The target is a DUF1919 domain-containing protein from Campylobacter coli, possibly a single domain of it. Its site is a largely hydrophobic surface of helices and strands, including an exposed strand edge that a 70-residue minibinder pairs with. All structures and binding effects here are model predictions, not experimental findings.

Target sequence: MISIFSNNCIAGFLYCDYKIKFLSPTINLQLTPVDFIKMCSHLDYYLSLEIKEIKVDDKVLSKFKDVGGGNNINFPVGMLGDLMIFFQHYKNINEAIEKWNYRKNRIVKKKYIIMNYINYEAYPCHKDFQEIIAMFKEVPYEKKFFYILLKI

Starting binder: MSEKLFAKVEEIRKRLGLPNASDEDLIFVYLKERLEKRGNVKVLGPIGFSPEVAKVFSKDSSMSFEELLN

Computed backbone of the complex, before any changes:
Amino acid sequence: MISIFSNNCIAGFLYCDYKIKFLSPTINLQLTPVDFIKMCSHLDYYLSLEIKEIKVDDKVLSKFKDVGGGNNINFPVGMLGDLMIFFQHYKNINEAIEKWNYRKNRIVKKKYIIMNYINYEAYPCHKDFQEIIAMFKEVPYEKKFFYILLKI
Amino acid sequence: MSEKLFAKVEEIRKRLGLPNASDEDLIFVYLKERLEKRGNVKVLGPIGFSPEVAKVFSKDSSMSFEELLN
């Protein structure tokens, strides 16, 4: 089987479509494209860390807008080292931690798909978008792609 | 591997004429097609796939990963 990592909810689609147990911890949550790239570049390191809940303040709200989020956060937010994780579809941080730890133990070593999503409208400077694409290219896994939300 | 997933992978292999593509590459094609069915989404890449699979992505995309970087 294959472990799908994504910075949004899309990683779960294959697993849900085919009734397969989740084989990665990045399910029903969000990270910024940059935080996700950093995580995937140092995956063993970040997976060794514990998630710590943080309170929602202006910095957290600003960063939530980078994933296309709105003005409200009514779900738990955690730090994985220096990475901020928005547990958007979780009841509380304890559920998020429990499922993160349970699912990370199912990772199929060396069989990864890496999927990085960006809302293009969140990056009005095209040069910043190009930098994120260049950073993603250097992630050390062979099977990866990037997808963007385009305005119709 | 789930029987339903294996059948889907083999359907893609047949439909696109990719007899030598790995199962992992074809799962990637499935994810691309699933994302693009939602509309309003473009898939850029892939990186690190066989030439046959990369051609499938470039035919369907208005802009490649390489074009964005150049």

Each step mutates the parent sequence, meaning the best binder so far, and is compared with it.

Step 1 combines I27V, L35K and L68R. Binder I27 packs on target I2, L14 and I113, L35 on target I10, F145 and Y147, and L68 on target F129. According to the structural model, these mutations decrease binding. No reliable pose emerges, plausibly because two charges land on hydrophobic surfaces while valine shortens a third contact.

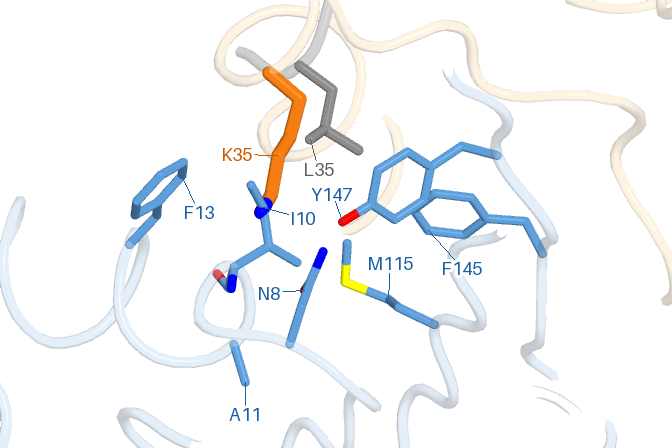
L35K, laid onto the parent's pose near target I10, F145 and Y147, with the old side chain gray, the new one orange and target residues blue. In every panel, a dashed line is a polar contact in that particular model; the text goes by what most predictions agree on, which may be fewer bonds.

Step 2 brings L5E, A7V and F28Y. Binder L5 rests on target M1 and Y18, F28 rests on target F145, and A7 has no steady partner. Together they are predicted to hurt binding. The model cannot place the binder confidently, and a carboxylate and a hydroxyl may be unwelcome in these nonpolar contacts.

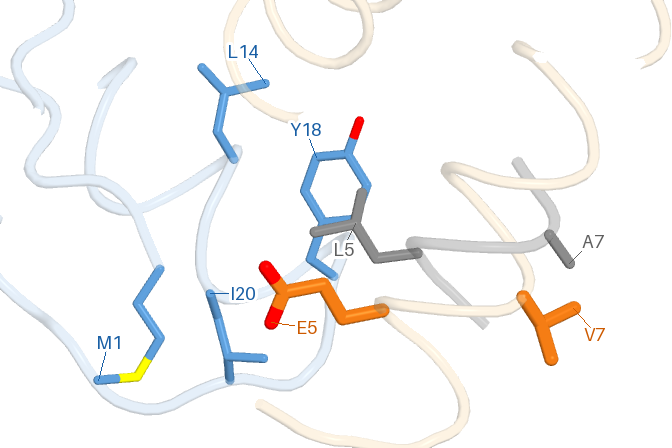
L5E and A7V with target M1, L14, Y18 and I20.

Step 3 makes Y30F, L31F and L44I. Binder Y30 lies against target L14 and Y18 and hydrogen-bonds to D17. Binder L31 touches target I113 and M115, while L44 pairs backbones with target F146 and packs on it and I148. Bearing these substitutions, the binder is expected to bind less strongly. Its pose is uncertain. Phenylalanine lacks the hydroxyl of Y30, and the other two mutations may disturb a close fit.

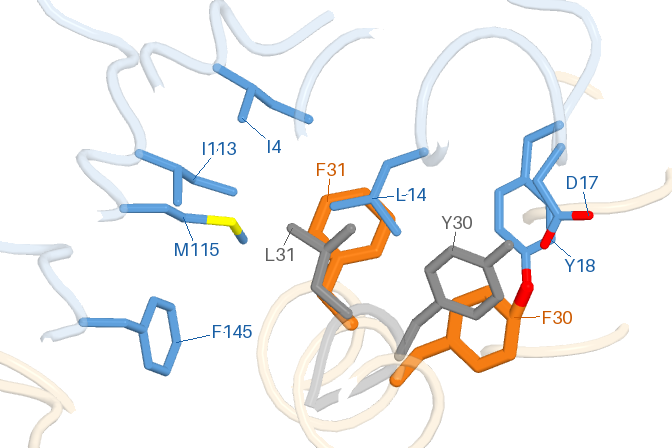
L31F and Y30F with target L14, D17, Y18, I113 and M115.

Step 4 pairs I47F with G48V in a binder loop. I47 packs on target K144 and bonds to its backbone, while G48 only grazes target E142 and K143. The pair has essentially no effect on predicted binding, and the parent sequence stays. F47 reaches target F136, K137 and K144, and V48 meets target E142. The backbone bond disappears, which may offset the added packing.

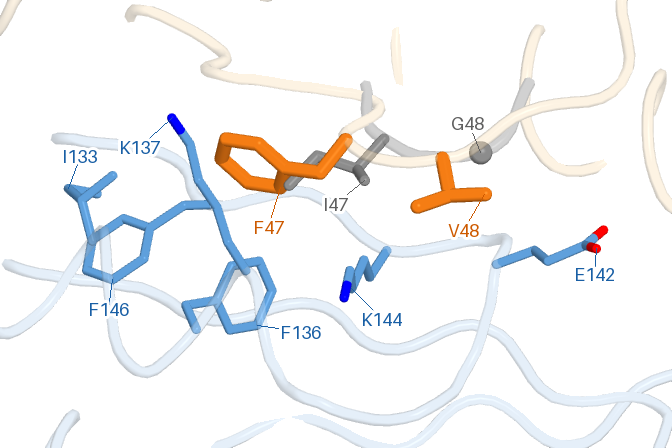
I47F and G48V with target F136, K137, E142 and K144.

Step 5 tries R34Y, K42L and I47L. Binder R34 packs on target F13 and forms a salt bridge with D17, K42 pairs with the backbone of target I148 and touches L150, and I47 holds target K144. Carrying these mutations, the binder is modelled to bind worse than the parent sequence. No dependable pose results. Losing the salt bridge is one possible cause among the three changes.

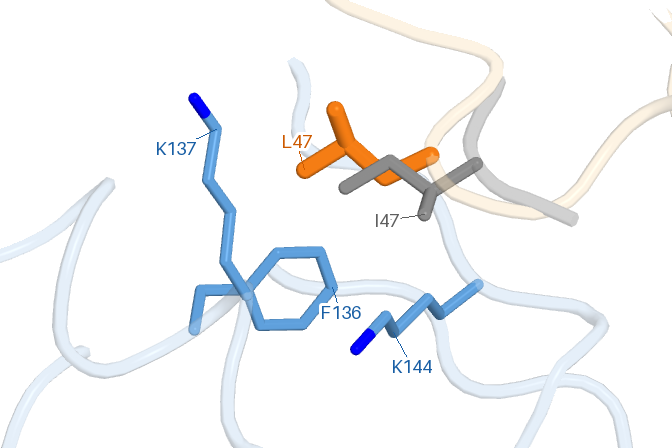
I47L with target F136, K137 and K144.

Step 6 joins S2K, I27V and F28Y. Binder S2 brushes target Y18 and I20, I27 sits among target I2, L14 and I113, and F28 meets target F145. Predicted binding is worse than that of the parent sequence. The placement is unresolved. I27V and F28Y each appeared in an earlier loss, suggesting that this helix prefers its original hydrophobic shapes, though neither is tested alone.

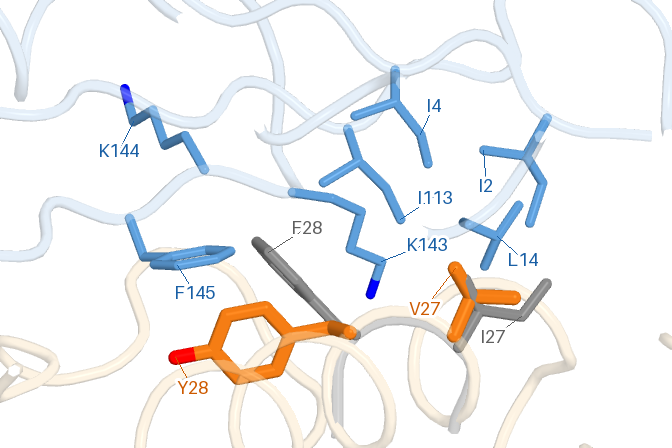
I27V and F28Y with target I2, L14, I113 and F145.

Step 7 makes I27V, R34V and R38Y. Binder I27 covers target I2, L14 and I113, R34 bridges to target D17, and R38 skims target F13. According to the model, the set decreases binding. There is no trustworthy pose. As in step 5, the new residue at 34 cannot pair with the target's negative charge, which may add to any cost of trimming I27.

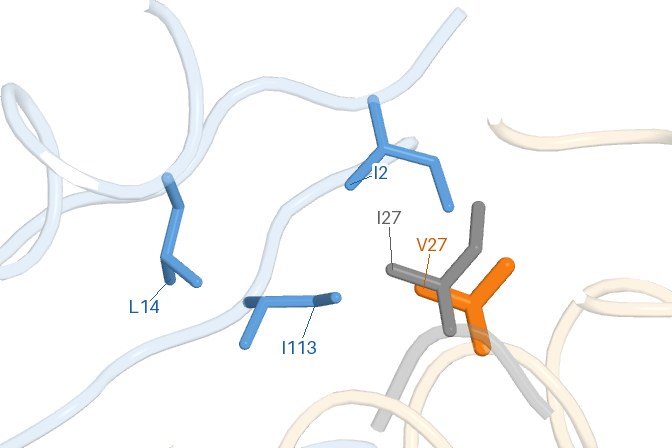
I27V with target I2, L14 and I113.

Step 8 concerns I27F and L69E. Binder I27 has the same three hydrophobic partners, and L69 lightly touches target Q130 and I133. The pair hurts computed binding. No firm pose is found. Both smaller and larger residues at 27 now accompany losses, hinting at a fit specific to isoleucine, but glutamate beside target I133 could also be responsible.

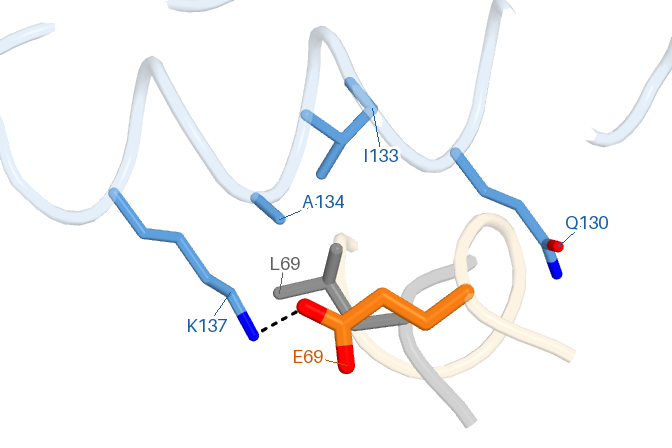
L69E with target Q130, I133, A134 and K137.

Step 9 introduces K8I and L44I. Binder K8 leans on target Y18, and L44 lies along target F146 and I148. With these substitutions, the binder is predicted to bind less strongly. The model settles on no pose, so contacts cannot explain the loss. Isoleucine branches close to the backbone, which may suit neither the helix at 8 nor the packing at 44.

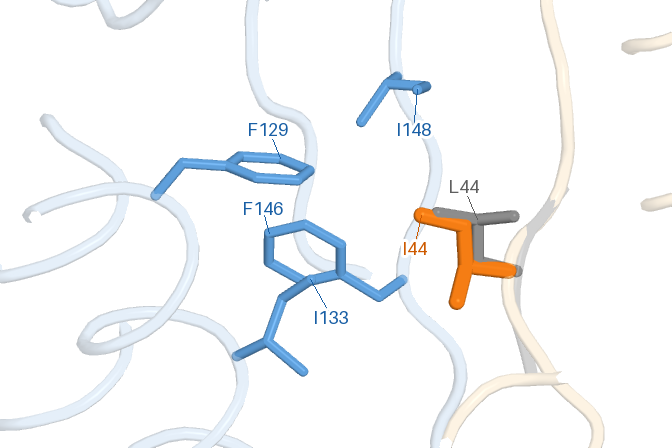
L44I with target F129, I133, F146 and I148.

Step 10 combines M1A, R38L and V41M. Binder M1 touches the target's own M1, R38 skims target F13, and V41 packs on target Y147. The set improves predicted binding and becomes the parent sequence. A1 has no steady contact, L38 packs on target F13, and M41 spans target Y147 and L149. Binder L5 and L35 also gain target I20 and M115, respectively. Added hydrophobic contact could explain the gain, but this step cannot separate the three mutations.

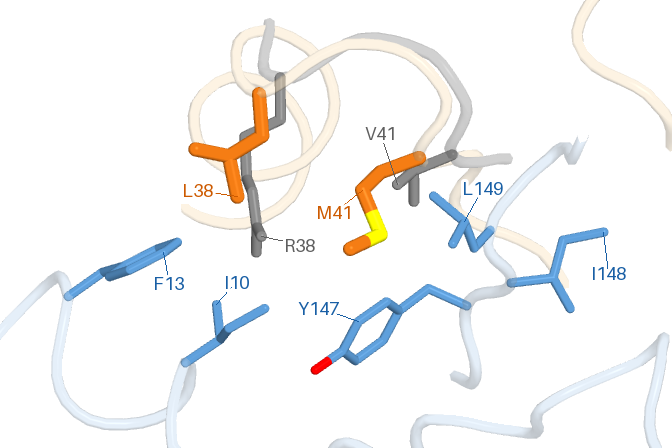
V41M and R38L with target F13, Y147 and L149.

Step 11 makes E24F and N40I. Binder E24 packs on target I2 and K143 and forms a salt bridge with K111, while N40 bonds to the backbone of target L150. Carrying both, the binder is expected to bind far worse than the parent sequence. It has no reliable placement. Phenylalanine removes a charge from between lysines, and isoleucine may resist the loop shape leading into the binder's strand.

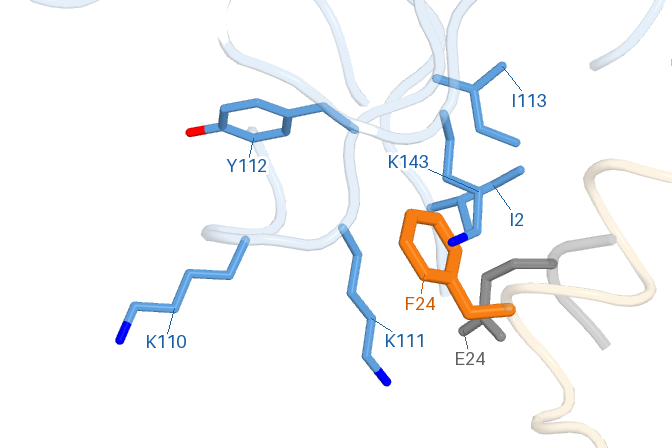
E24F with target I2, K111 and K143.

Step 12 applies L38R and M41V, restoring two starting residues. Binder L38 rests on target F13, and M41 on target Y147 and L149. Modelled binding is far better than that of the parent sequence, and this variant replaces it. R38 has no steady partner, V41 keeps target L149, and the pose shifts. Binder L5 gains target L14 and S22 hydrogen-bonds to target K143, while E24 gains target I113 and loses its salt bridge.

The binder's strand now pairs two residues further along the target than at the start: binder N40, K42, L44 and I47 bond to target I152, L150, I148 and F146, respectively. Binder L69 settles onto target F129, Q130 and I133. This arrangement probably accounts for the gain. Only M1A now distinguishes the binder from the start, and the contacts do not explain why so small a change favors a different alignment.

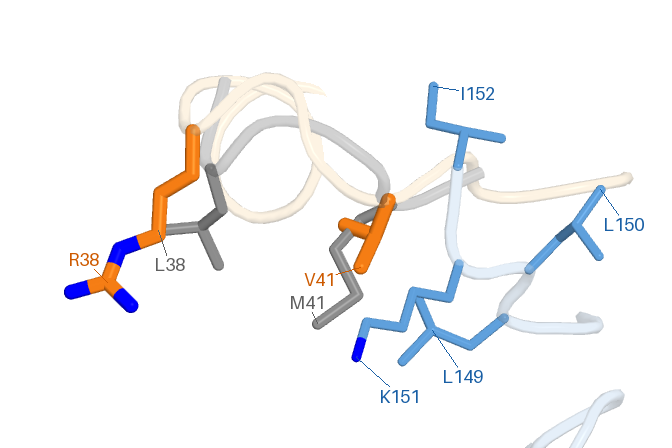
M41V and L38R, with the old binder laid onto the new pose, near target L149, L150, K151 and I152.

Step 13 makes L69N and N70Q. Binder L69 packs on target F129, Q130 and I133, while N70 has no steady contact. According to the structural model, the pair greatly decreases binding. Neither new residue holds the target, and the bond from binder S22 to target K143 is lost. Polar asparagine is probably a poor substitute for leucine on this hydrophobic patch.

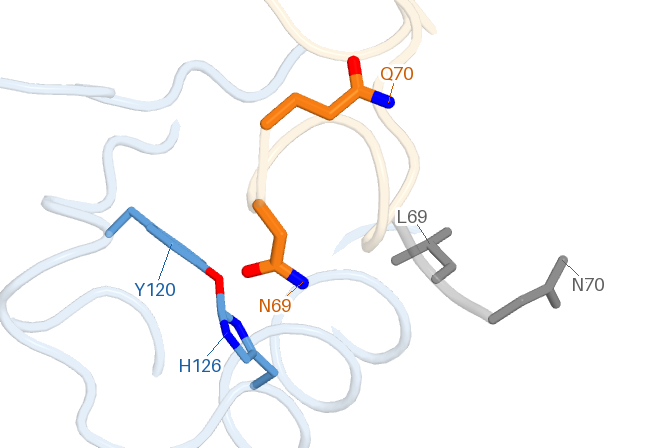
L69N and N70Q, with the old binder laid onto the new pose, near target Y120 and H126.

Step 14 takes up G48N, F49W and L69N. Binder G48 grazes target K144 and F145, F49 packs on target F145, and L69 covers the patch around target I133. They are predicted to hurt binding badly. N48 hydrogen-bonds to the backbone of target E142 and N69 to target H126, while W49 has no steady contact. The new polar bonds apparently do not repay the lost packing.

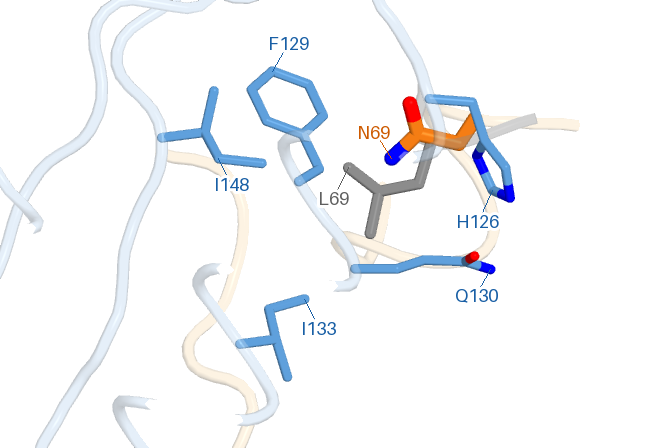
L69N with target H126, F129, Q130 and I133.

Step 15 pairs G48N with F65Y. Binder G48 lies near target K144 and F145, and F65 nestles among target I133, F146 and I148. Bearing both substitutions, the binder is computed to bind far less strongly. No confident placement is found. The hydroxyl may be buried without a partner, or the loop may need glycine's flexibility.

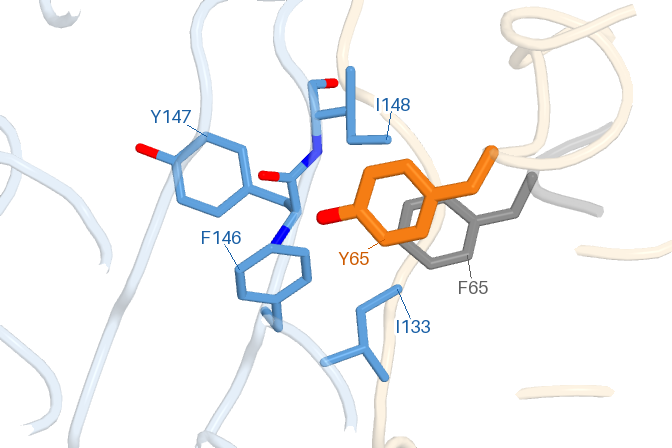
F65Y, laid onto the parent's pose, with target I133, F146 and I148.

Step 16 combines L44Y, F49W and L69N. Binder L44 bonds to the backbone of target I148 and packs on it and L150, F49 meets target F145, and L69 lies on target F129, Q130 and I133. The set sharply weakens predicted binding. Y44 keeps its packing, but its backbone bond moves to target F146, and W49 and N69 make only glancing contact. Binder V41 also loses target L149, suggesting a disturbed strand pairing.

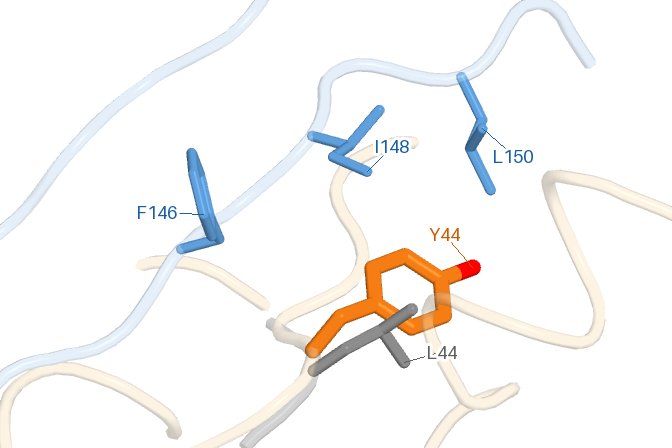
L44Y, with the old binder laid onto the new pose, near target F146, I148 and L150.

Step 17 uses only F49W and L69N, whose original residues cover target F145 and the patch around target I133, respectively. Carrying the pair, the binder is modelled to bind far worse than the parent sequence. W49 still packs on target F145, but binder P46 loses that contact and N69 merely brushes the target. L44Y and G48N are therefore not needed for a large loss. L69N is the recurring suspect, although it never appears alone.

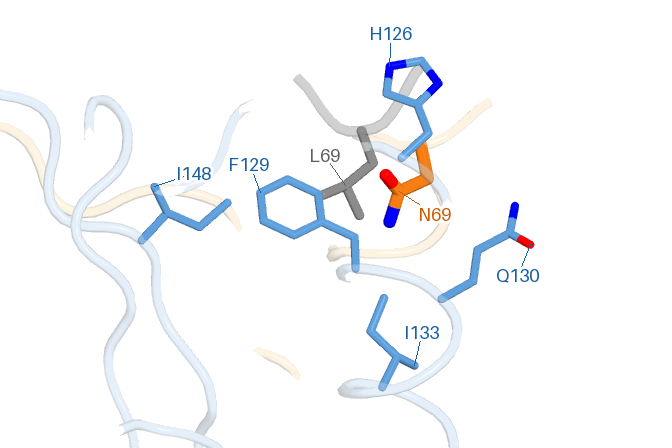
L69N with target H126, Q130, I133 and I148.

Step 18 makes K4T, L35F and L68V. Binder K4 packs on target Y18, L35 on target I10 and F13, and L68 on target Y120 and I148. Expected binding is far worse than that of the parent sequence. T4 hardly reaches target Y18, F35 meets target I10, Y117 and Y147, and V68 moves to target F129 and I133. The pose shifts, with binder N40 and K42 returning to their starting backbone partners. The altered side-chain sizes may favor that earlier alignment.

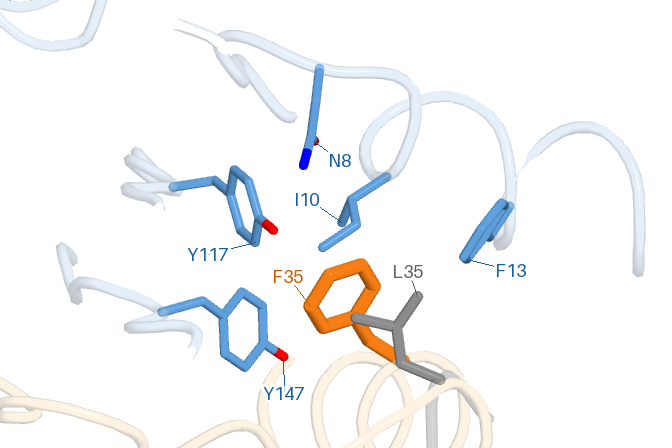
L35F with target I10, F13, Y117 and Y147.

Step 19 brings P46V, I47P and F65Y. Binder P46 packs on target F145 and Y147, I47 touches target I133 and bonds to the backbone of F146, and F65 sits among target I133, F146 and I148. According to the model, the set greatly decreases binding. The pose is undetermined. Proline cannot donate a backbone hydrogen bond, which may loosen the strand's end, and tyrosine again brings a hydroxyl into a nonpolar pocket.

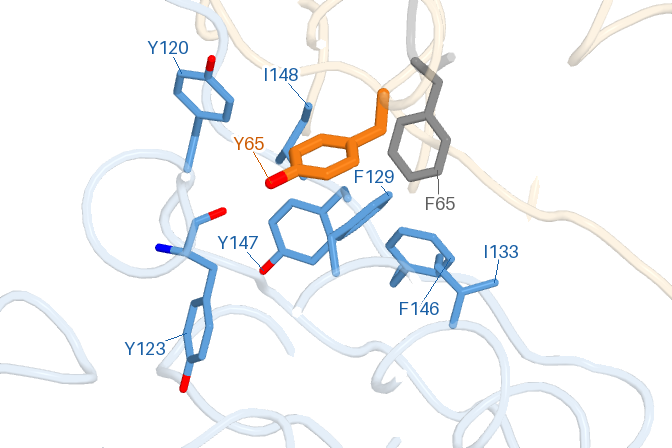
F65Y with target I133, F146 and I148.

The best design overall comes from step 12. It differs from the start only by M1A, has a confidently modelled interface, and is predicted to bind far better.

Final binder: ASEKLFAKVEEIRKRLGLPNASDEDLIFVYLKERLEKRGNVKVLGPIGFSPEVAKVFSKDSSMSFEELLN

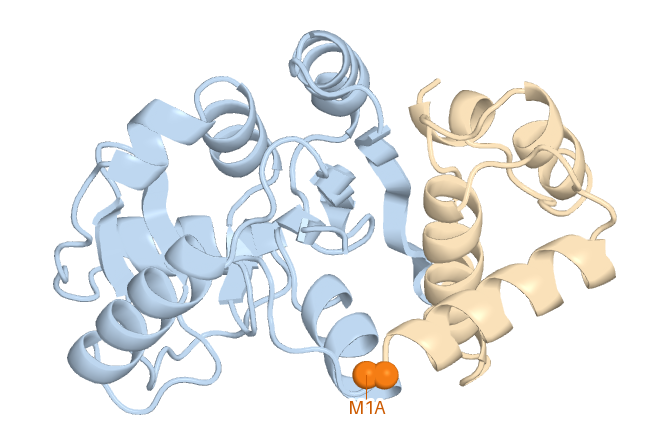
The final complex, with the target pale blue, the binder pale orange and the side chain that differs from the start shown as orange spheres.

For this target, the predictions favor a binder strand running from N40 to I47 that pairs with target I152, L150, I148 and F146, with a small alanine at binder position 1. They favor hydrophobic side chains of the original size at binder L5, I27, F28, L31 and L35, covering target I10, L14, I113, M115 and F145. Binder L44, P46, I47 and F49 extend that packing along the target's strand, and F65, L68 and L69 cover the surface around target Y120, F129, I133 and I148. The favored polar contacts are binder Y30 and R34 with target D17, and binder S22, E24 and D25 around target K143.

The predictions disfavor polar or charged replacements in the hydrophobic patches, especially at binder 65 and 69, along with loss of the charges at 24 and 34, proline at 47, and size changes that may shift the strand. Because every step changes several residues, these preferences are better supported as a pattern than at any single position.